# Mutating an antibody Fv against VapC ribonuclease Mb0625

Target, VapC ribonuclease Mb0625 from *Mycobacterium bovis*: MIVDTSAIIAILRDEDDAAAYADALANADVRRLSAASYLECGIVLDSQRDPVISRALDELIEEAEFVVEPVTERQARLARAAYADFGRGSGHPAGLNFGDCLSYALAIDRREPLLWKGNDFGHTGVQRALDRR

Starting Fv, numbered sequentially along each chain: VH: EVQLVQSGAEVKKPGSSVKVSCKASGYTFTDYYMHWVRQAPGQGLEWIGEIYPSSGSTKYNQKFKDRATLTVDKSTSTAYMELSSLRSEDTAVYYCARFLKRYIIRTLLVWGQGTLVTVSS VL: DIQMTQSPSSVSASVGDRVTITCKASQSISSNLAWYQQKPGKSPKLLIYKASTLQSGVPSRFSDSGSGTDFTLTISSLQPEDFATYFCQQYKSYPLTFGGGTKVEIK

Computed backbone of the complex, before any changes:
Amino acid sequence: MIVDTSAIIAILRDEDDAAAYADALANADVRRLSAASYLECGIVLDSQRDPVISRALDELIEEAEFVVEPVTERQARLARAAYADFGRGSGHPAGLNFGDCLSYALAIDRREPLLWKGNDFGHTGVQRALDRR
Amino acid sequence: EVQLVQSGAEVKKPGSSVKVSCKASGYTFTDYYMHWVRQAPGQGLEWIGEIYPSSGSTKYNQKFKDRATLTVDKSTSTAYMELSSLRSEDTAVYYCARFLKRYIIRTLLVWGQGTLVTVSS
Amino acid sequence: DIQMTQSPSSVSASVGDRVTITCKASQSISSNLAWYQQKPGKSPKLLIYKASTLQSGVPSRFSDSGSGTDFTLTISSLQPEDFATYFCQQYKSYPLTFGGGTKVEIK
Repeated sequence: MIVDTSAIIAILRDEDDAAAYADALANADVRRLSAASYLECGIVLDSQRDPVISRALDELIEEAEFVVEPVTERQARLARAAYADFGRGSGHPAGLNFGDCLSYALAIDRREPLLWKGNDFGHTGVQRALDRR
Repeated sequence: EVQLVQSGAEVKKPGSSVKVSCKASGYTFTDYYMHWVRQAPGQGLEWIGEIYPSSGSTKYNQKFKDRATLTVDKSTSTAYMELSSLRSEDTAVYYCARFLKRYIIRTLLVWGQGTLVTVSS
Repeated sequence: DIQMTQSPSSVSASVGDRVTITCKASQSISSNLAWYQQKPGKSPKLLIYKASTLQSGVPSRFSDSGSGTDFTLTISSLQPEDFATYFCQQYKSYPLTFGGGTKVEIK
């Protein structure tokens, strides 16, 4: 299972649906995080300048045993194609940004479902790890 | 030192309600899910539900969904389990327990001492 | 709900014996299994989680083998303090469910 930054932030900020994302992580056999998404999580949380939330990121990564995957050339090519098809300004409802394209690319490259919060990836046809109502 | 201290034993009549308290100390109460588990005499363990004290978010075992209510008081670091419409089969020791970890490893490391609830006519 | 079937319901053993307890899930739980020890009048104590990880302070004579549906708790050399009831618990999906327990008695 590939995990997007949006799911990790939902858990660590205790958003209303945090439990659903934590459940999906717990039920996966393997949890993969793009190295780009790892950095994005770090930037978002460390910008709060609160060592408690920054350590919480490290605790979640350790507890969940995330496999941090390198961004490969194949993934970069897949991400570029995803941006052309689904990116912001393409006219597509998905409106993927830079980080989204790399999470999408890892999910396609590994042929694994993606865990995300929000509406972005739902229009891309990527396999969804969390079936929400 | 992490501790969960529960309220004392109770004797109840069928059809009544019980509210068991669980006071937490020695850790950040809002960081960990609180769970409730019961054990009937000579029987195994049965999960009732969980509450996240920070948000008050709850999840219940379907068996108890309409009778159990989990709440917290963040100002006193105390969790509560209320069970209504009591029956004789609700006679059990009721435990509060906290997860080992914060997020996904759903195993119970810290347990309260238990509260015996006896339901008899 | 995932049903946890634990066997045997009791075992009589002597100090120094090897004791094995089995736990079977009604569907795959991967390695989302924990073991608890409970002595009379006491709360359960966590022994093992993730099907193979010993909790801090638990003696190395306790071990687990298995994944998926079939799991075995082994006590390699039974000690006087190990006479207790043992429970497995799955945490793959809600509701969290427990095995029926195995009582280990001295004989």

All structures here are computed, and every effect on binding is a prediction drawn from them, not a measurement.

## Salt bridges and polar contacts

Q: Light-chain Lys50 forms a salt bridge with target Glu65. What does Lys50His do?

A: It is expected to reduce affinity, so the starting Fv remains the reference, the best design so far. The model cannot place this variant reliably. Histidine, shorter and mostly uncharged, probably fails to keep the bridge.

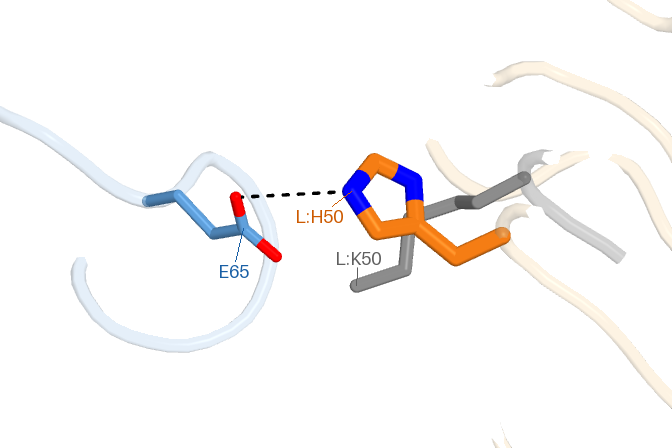
Light-chain Lys50His beside target Glu65, with the old side chain gray, the new one orange and the target blue. In every panel, a dashed line is a polar contact in that particular model; some don't hold up in repeat predictions, and the text doesn't count them.

Q: Heavy-chain Arg106 lies against target Asp23 and pairs with its charge. How does Arg106His fare?

A: The predicted loss is large, and the mutation is dropped. No dependable binding geometry emerges, but arginine's reach and positive charge are the likely missing features.

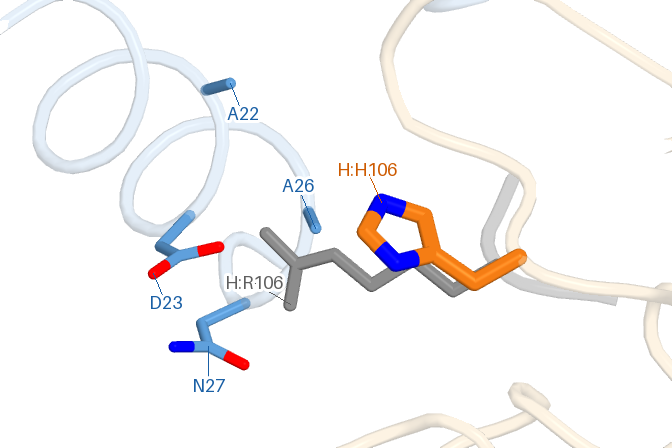
Heavy-chain Arg106His with target Ala22, Asp23, Ala26 and Asn27.

Q: Heavy-chain Ser54 hydrogen-bonds to target Asp14, heavy-chain Tyr103 nestles against target Ile11, Leu12, Leu60 and Glu63, and light-chain Lys92 engages target Asn27 and Asp29. What follows from heavy-chain Ser54His + Tyr103Lys + light-chain Lys92Leu?

A: Predicted affinity is about the same, and the reference stands. The Fv shifts: its His54 reaches target Asp50 and Val52, its Lys103 bridges to target Asp14, and its Leu92 rests on target Ala26 and Asn27. Contacts gained may offset those lost, though the separate effects cannot be untangled.

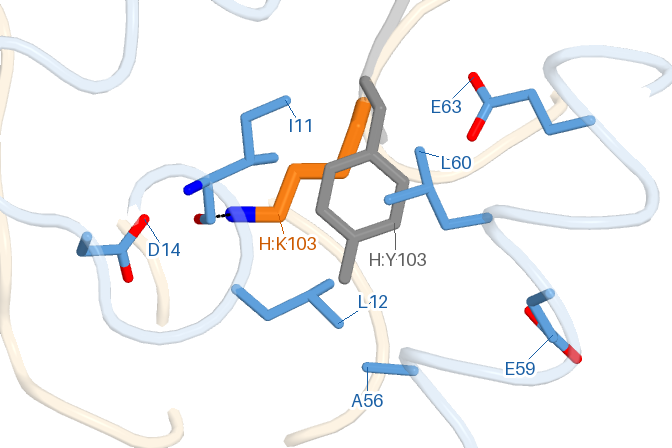
Heavy-chain Tyr103Lys with target residues including Ile11, Leu12, Asp14 and Glu63.

Q: Light-chain Lys92 hydrogen-bonds to the backbone of target Asn27 and forms a salt bridge with target Asp29. What about Lys92Gln?

A: The predicted effect is neutral, so lysine stays. Glutamine only grazes Asn27, and light-chain Ser30 loses its hydrogen bond to Asp29, suggesting that these contacts contribute little overall.

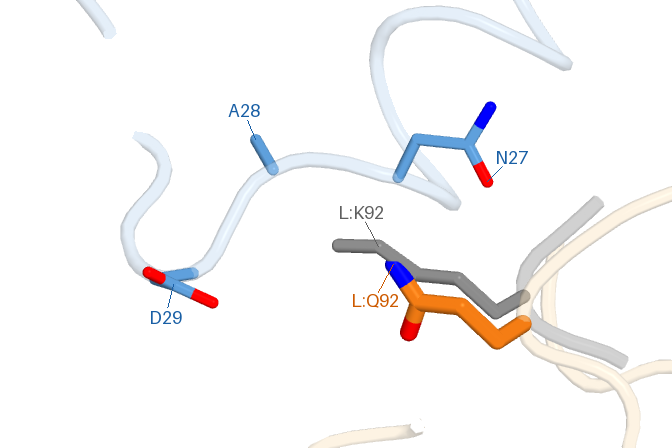
Light-chain Lys92Gln with target Asn27, Ala28 and Asp29.

Q: Heavy-chain Tyr33 just brushes target Ala19. How does Tyr33Trp compare?

A: The variant is predicted to bind slightly more weakly and is set aside. The larger ring gains no further hold on Ala19. Heavy-chain Arg102 loses its bridge to target Glu59 and heavy-chain Arg106 its packing against target Asp23, which may explain the cost.

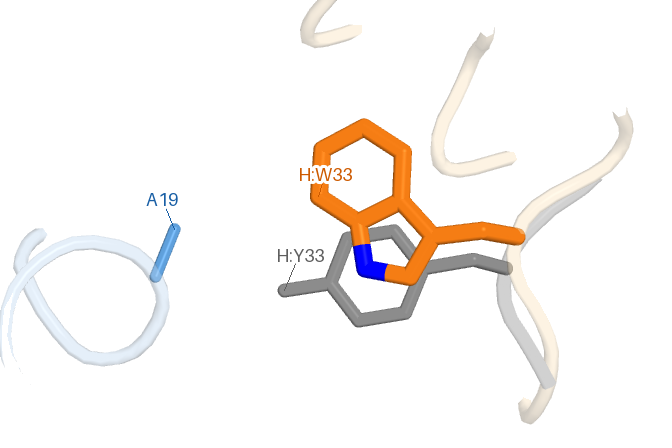
Heavy-chain Tyr33Trp with target Ala19.

Q: Heavy-chain Ser55 makes only glancing contact with target Asp14. What does Ser55Asn change?

A: Expected affinity holds level, and serine is retained. Asparagine's contact with Asp14 is equally marginal, so its amide apparently adds nothing useful.

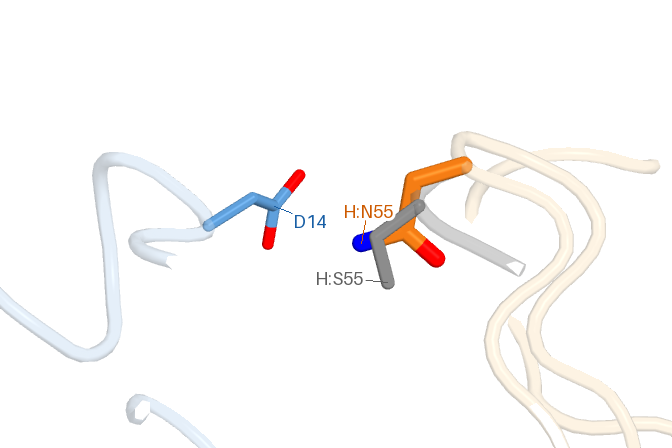
Heavy-chain Ser55Asn with target Asp14.

Q: Light-chain Lys92 still engages target Asn27 and Asp29. What does Lys92Leu do alone?

A: There is no clear predicted gain or loss, and the reference stays. Leucine keeps contact with Asn27 but gives up the hydrogen bond and salt bridge, while several contacts elsewhere rearrange. As with glutamine, the charge here seems dispensable.

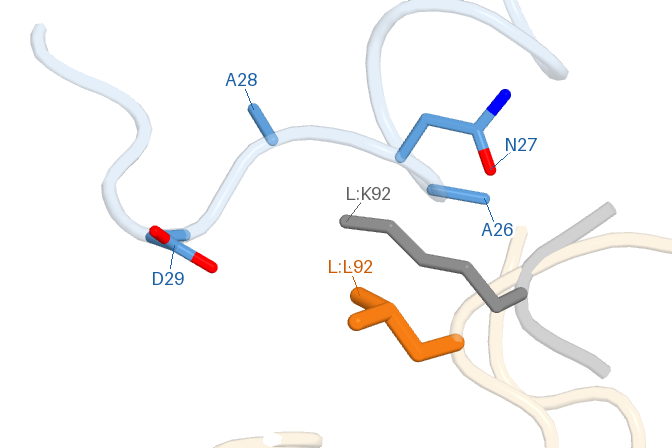
Light-chain Lys92Leu with target Ala26, Asn27, Ala28 and Asp29.

## CDR-H3 and neighbouring loops

Q: Heavy-chain Lys101 leans on target Glu63. What happens with Lys101Gly?

A: The modelled interface improves slightly, and this variant becomes the reference. Glycine hardly meets Glu63, and contacts with target Asp14, Asp23 and Asp29 disappear elsewhere, so the contacts do not explain the result. Glycine's backbone freedom might help the loop settle.

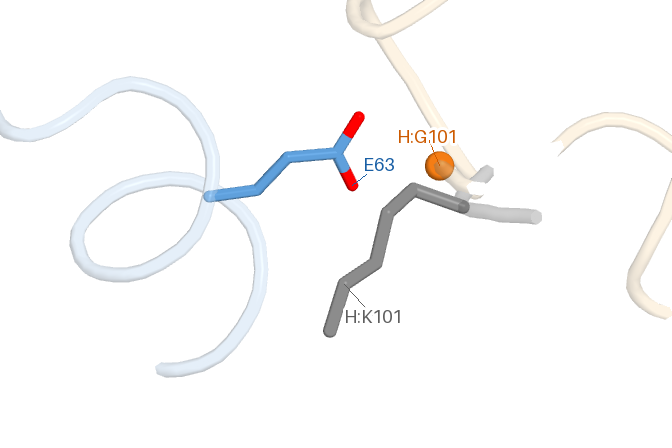
Heavy-chain Lys101Gly with target Glu63.

Q: Light-chain Ser30 now scarcely reaches target Asp29. How does Ser30His fare?

A: Predicted binding is essentially unchanged, and the mutation is not kept. Histidine hydrogen-bonds to Asp29 and the backbone of target Asn27, while light-chain Lys92 loses its packing against Asn27. The new bonds may merely replace bonds to water.

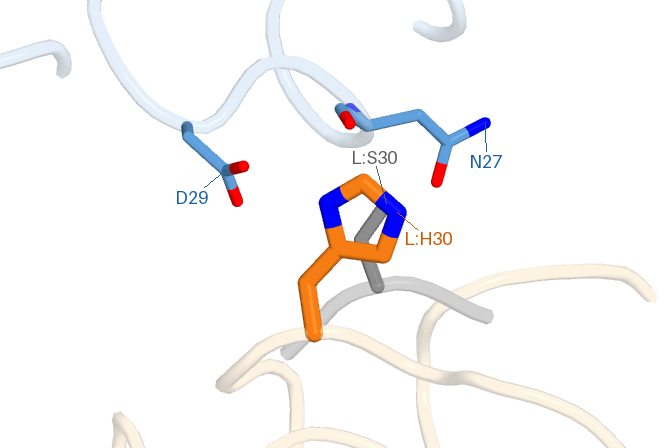
Light-chain Ser30His with target Asn27 and Asp29.

Q: Heavy-chain Tyr103 sits against target Ile11, Leu12, Leu60 and Glu63, with a backbone hydrogen bond to the last. What does Tyr103Lys do alone?

A: The modelled interface deteriorates sharply, so tyrosine stays. The Fv finds no convincing placement, probably because lysine replaces a ring poorly on this largely hydrophobic patch. Its earlier tolerance came with different residues elsewhere and a shifted pose, which may have compensated.

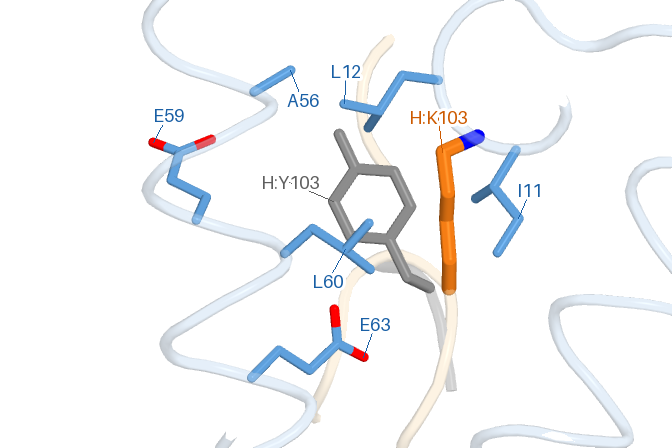
Heavy-chain Tyr103Lys with target residues including Ile11, Leu12, Leu60 and Glu63.

Q: Heavy-chain Asp31 has no lasting contact with the target. What is the effect of Asp31Leu?

A: Affinity is expected to be similar, and the reference is unchanged. Leucine also finds no steady partner. Salt bridges to target Asp23 and Asp29 return elsewhere, apparently without net benefit.

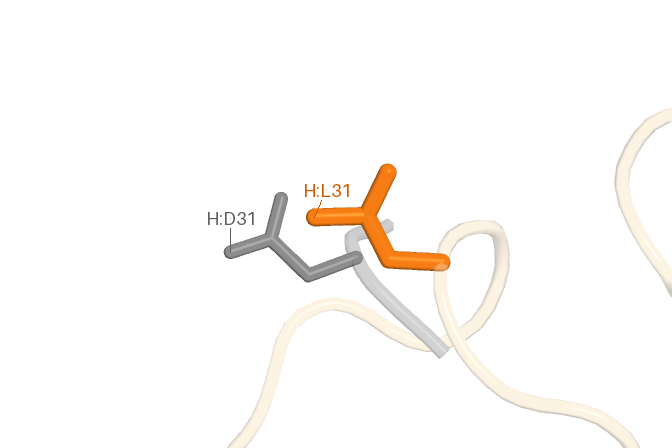
Heavy-chain Asp31Leu, with no target residue near enough to draw.

Q: Heavy-chain Tyr103 still occupies the patch around target Ile11, Leu12 and Leu60. What about Tyr103Phe?

A: This variant is predicted to bind more tightly and becomes the reference. Phenylalanine preserves the packing and the backbone bond to target Glu63, and adds contact with target Glu59. Heavy-chain Tyr52 also regains target Asp14. The patch probably suits a ring with no hydroxyl to bury.

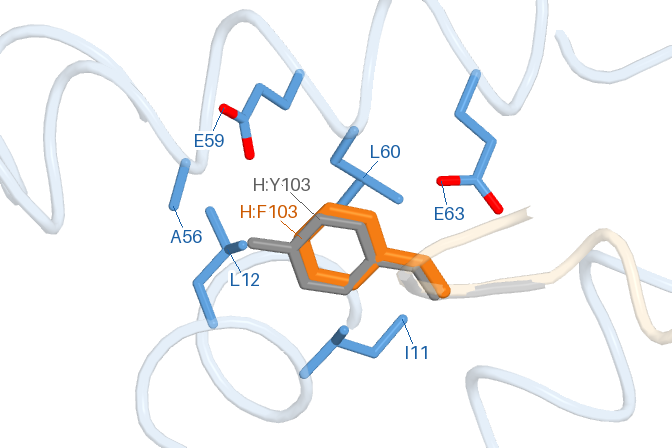
Heavy-chain Tyr103Phe with target residues including Ile11, Leu12, Glu59 and Leu60.

## Around target Asp14, target Asp23 and the base of CDR-H3

Q: Heavy-chain Tyr52 rests on target Asp14, while heavy-chain Phe99 and Leu109 have no regular target partners. What does Tyr52Lys + Phe99Ser + Leu109Asp do?

A: The predicted effect is positive, and all three mutations enter the reference. Lys52 only skims Asp14 here, and the other two still lack steady contacts. Heavy-chain Ser54 gains a hydrogen bond to Asp14, and light-chain Lys92 a bridge to target Asp29. Better charge matching or altered loop support could contribute, but no single mutation can be credited.

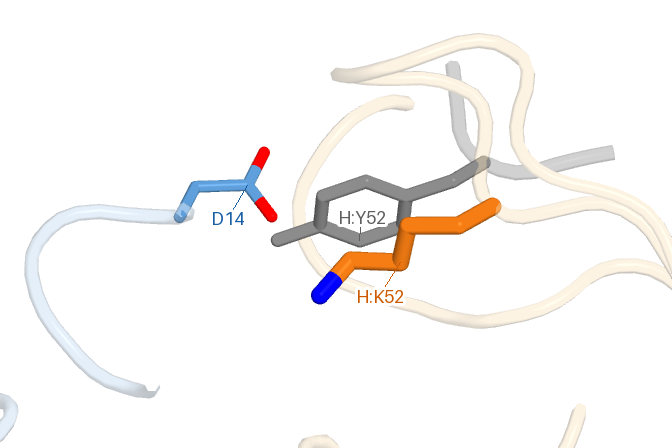
Heavy-chain Tyr52Lys with target Asp14.

Q: Light-chain Tyr94 lightly touches target Asp23. How does Tyr94Trp compare?

A: It is predicted to bind about equally well and is not carried forward. Tryptophan lies against target Asp23 and Asn27, and heavy-chain Ile104 reaches target Arg31. Extra contact with such polar residues may bring little reward.

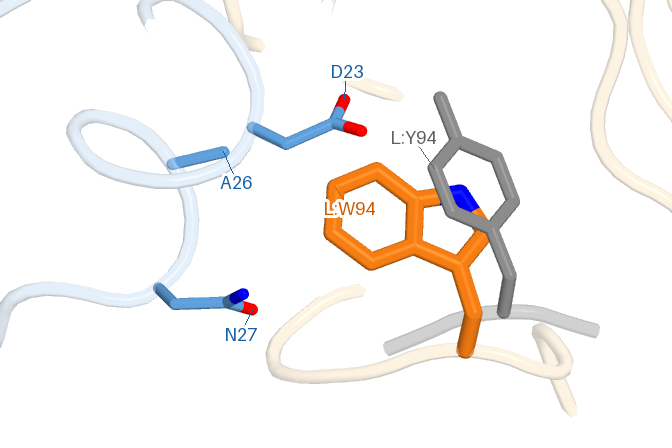
Light-chain Tyr94Trp with target Asp23, Ala26 and Asn27.

Q: Heavy-chain Ser99 makes no consistent contact with the target. What follows from Ser99Arg?

A: A slight predicted gain makes this the reference. Arginine has no steady target partner either, so contacts offer no explanation. Longer-range attraction to the acidic site is one possibility.

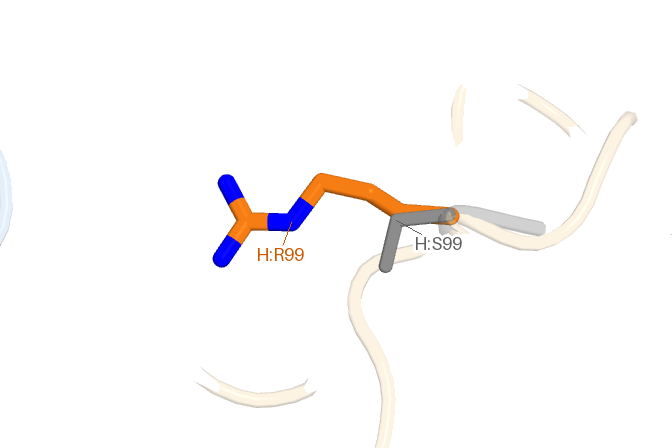
Heavy-chain Ser99Arg, with no target residue near enough to draw.

Q: Heavy-chain Arg106 retains its salt bridge with target Asp23. How does Arg106Leu fare?

A: The mutation is expected to reduce affinity, and arginine stays. Leucine contacts target Arg133 instead, and heavy-chain Lys59 also loses its bridge to Asp23. Together with the histidine variant, this suggests that position 106 needs a long, positively charged side chain.

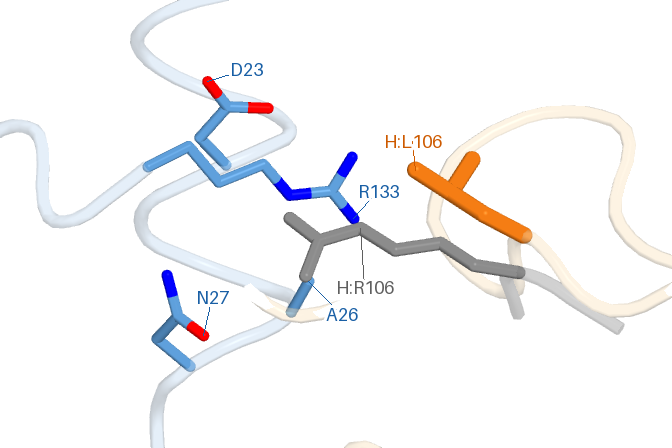
Heavy-chain Arg106Leu with target Asp23, Ala26, Asn27 and Arg133.

Q: Heavy-chain Ser54 hydrogen-bonds to target Asp14. What does Ser54Gly do?

A: Predicted affinity hardly moves, and the reference keeps serine. The hydrogen bond vanishes, as does a salt bridge that heavy-chain Lys52 makes with Asp14 in the reference. These contacts seem to carry little weight.

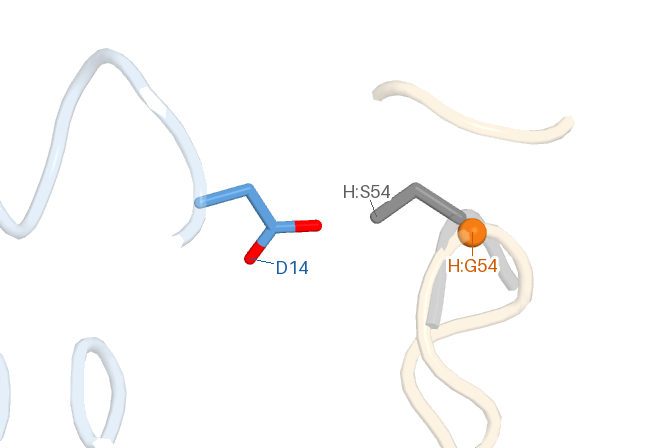
Heavy-chain Ser54Gly with target Asp14.

## The whole interface

The best design carries heavy-chain Tyr52Lys + Phe99Arg + Lys101Gly + Tyr103Phe + Leu109Asp, with the light chain unchanged. It is predicted to bind far more tightly than the starting Fv.

Final Fv: VH: EVQLVQSGAEVKKPGSSVKVSCKASGYTFTDYYMHWVRQAPGQGLEWIGEIKPSSGSTKYNQKFKDRATLTVDKSTSTAYMELSSLRSEDTAVYYCARRLGRFIIRTLDVWGQGTLVTVSS VL: DIQMTQSPSSVSASVGDRVTITCKASQSISSNLAWYQQKPGKSPKLLIYKASTLQSGVPSRFSDSGSGTDFTLTISSLQPEDFATYFCQQYKSYPLTFGGGTKVEIK

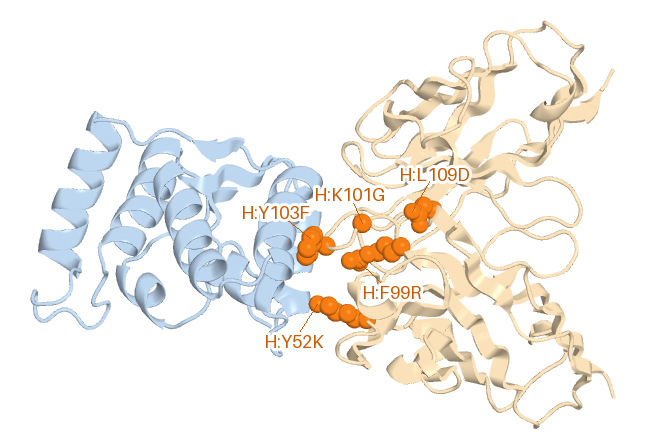
The final complex, with the target pale blue, the binder pale orange and the side chains that differ from the start as orange spheres.

The predictions favor an interface centred on CDR-H3. Heavy-chain position 103 suits an aromatic ring, preferably phenylalanine, against target Ile11, Leu12 and Leu60. Beside it, heavy-chain Ile104 covers target Leu25, Ala26 and Ala64, and heavy-chain residues 102 to 105 make backbone hydrogen bonds with target Glu63. Glycine at heavy-chain 101 and arginine at heavy-chain 99 each bring a slight predicted gain, while heavy-chain Lys52 and Asp109 are supported only as part of a combination.

Around this core, the models favor long, positive side chains at heavy-chain 106, facing target Asp23, and light-chain 50, facing target Glu65. They argue against removing either charge, or swapping the ring at heavy-chain 103 for lysine on its own. Light-chain 92 and heavy-chain 54 appear more forgiving, and enlarging light-chain 30, light-chain 94 or heavy-chain 33 brings no predicted benefit, even where it adds contacts.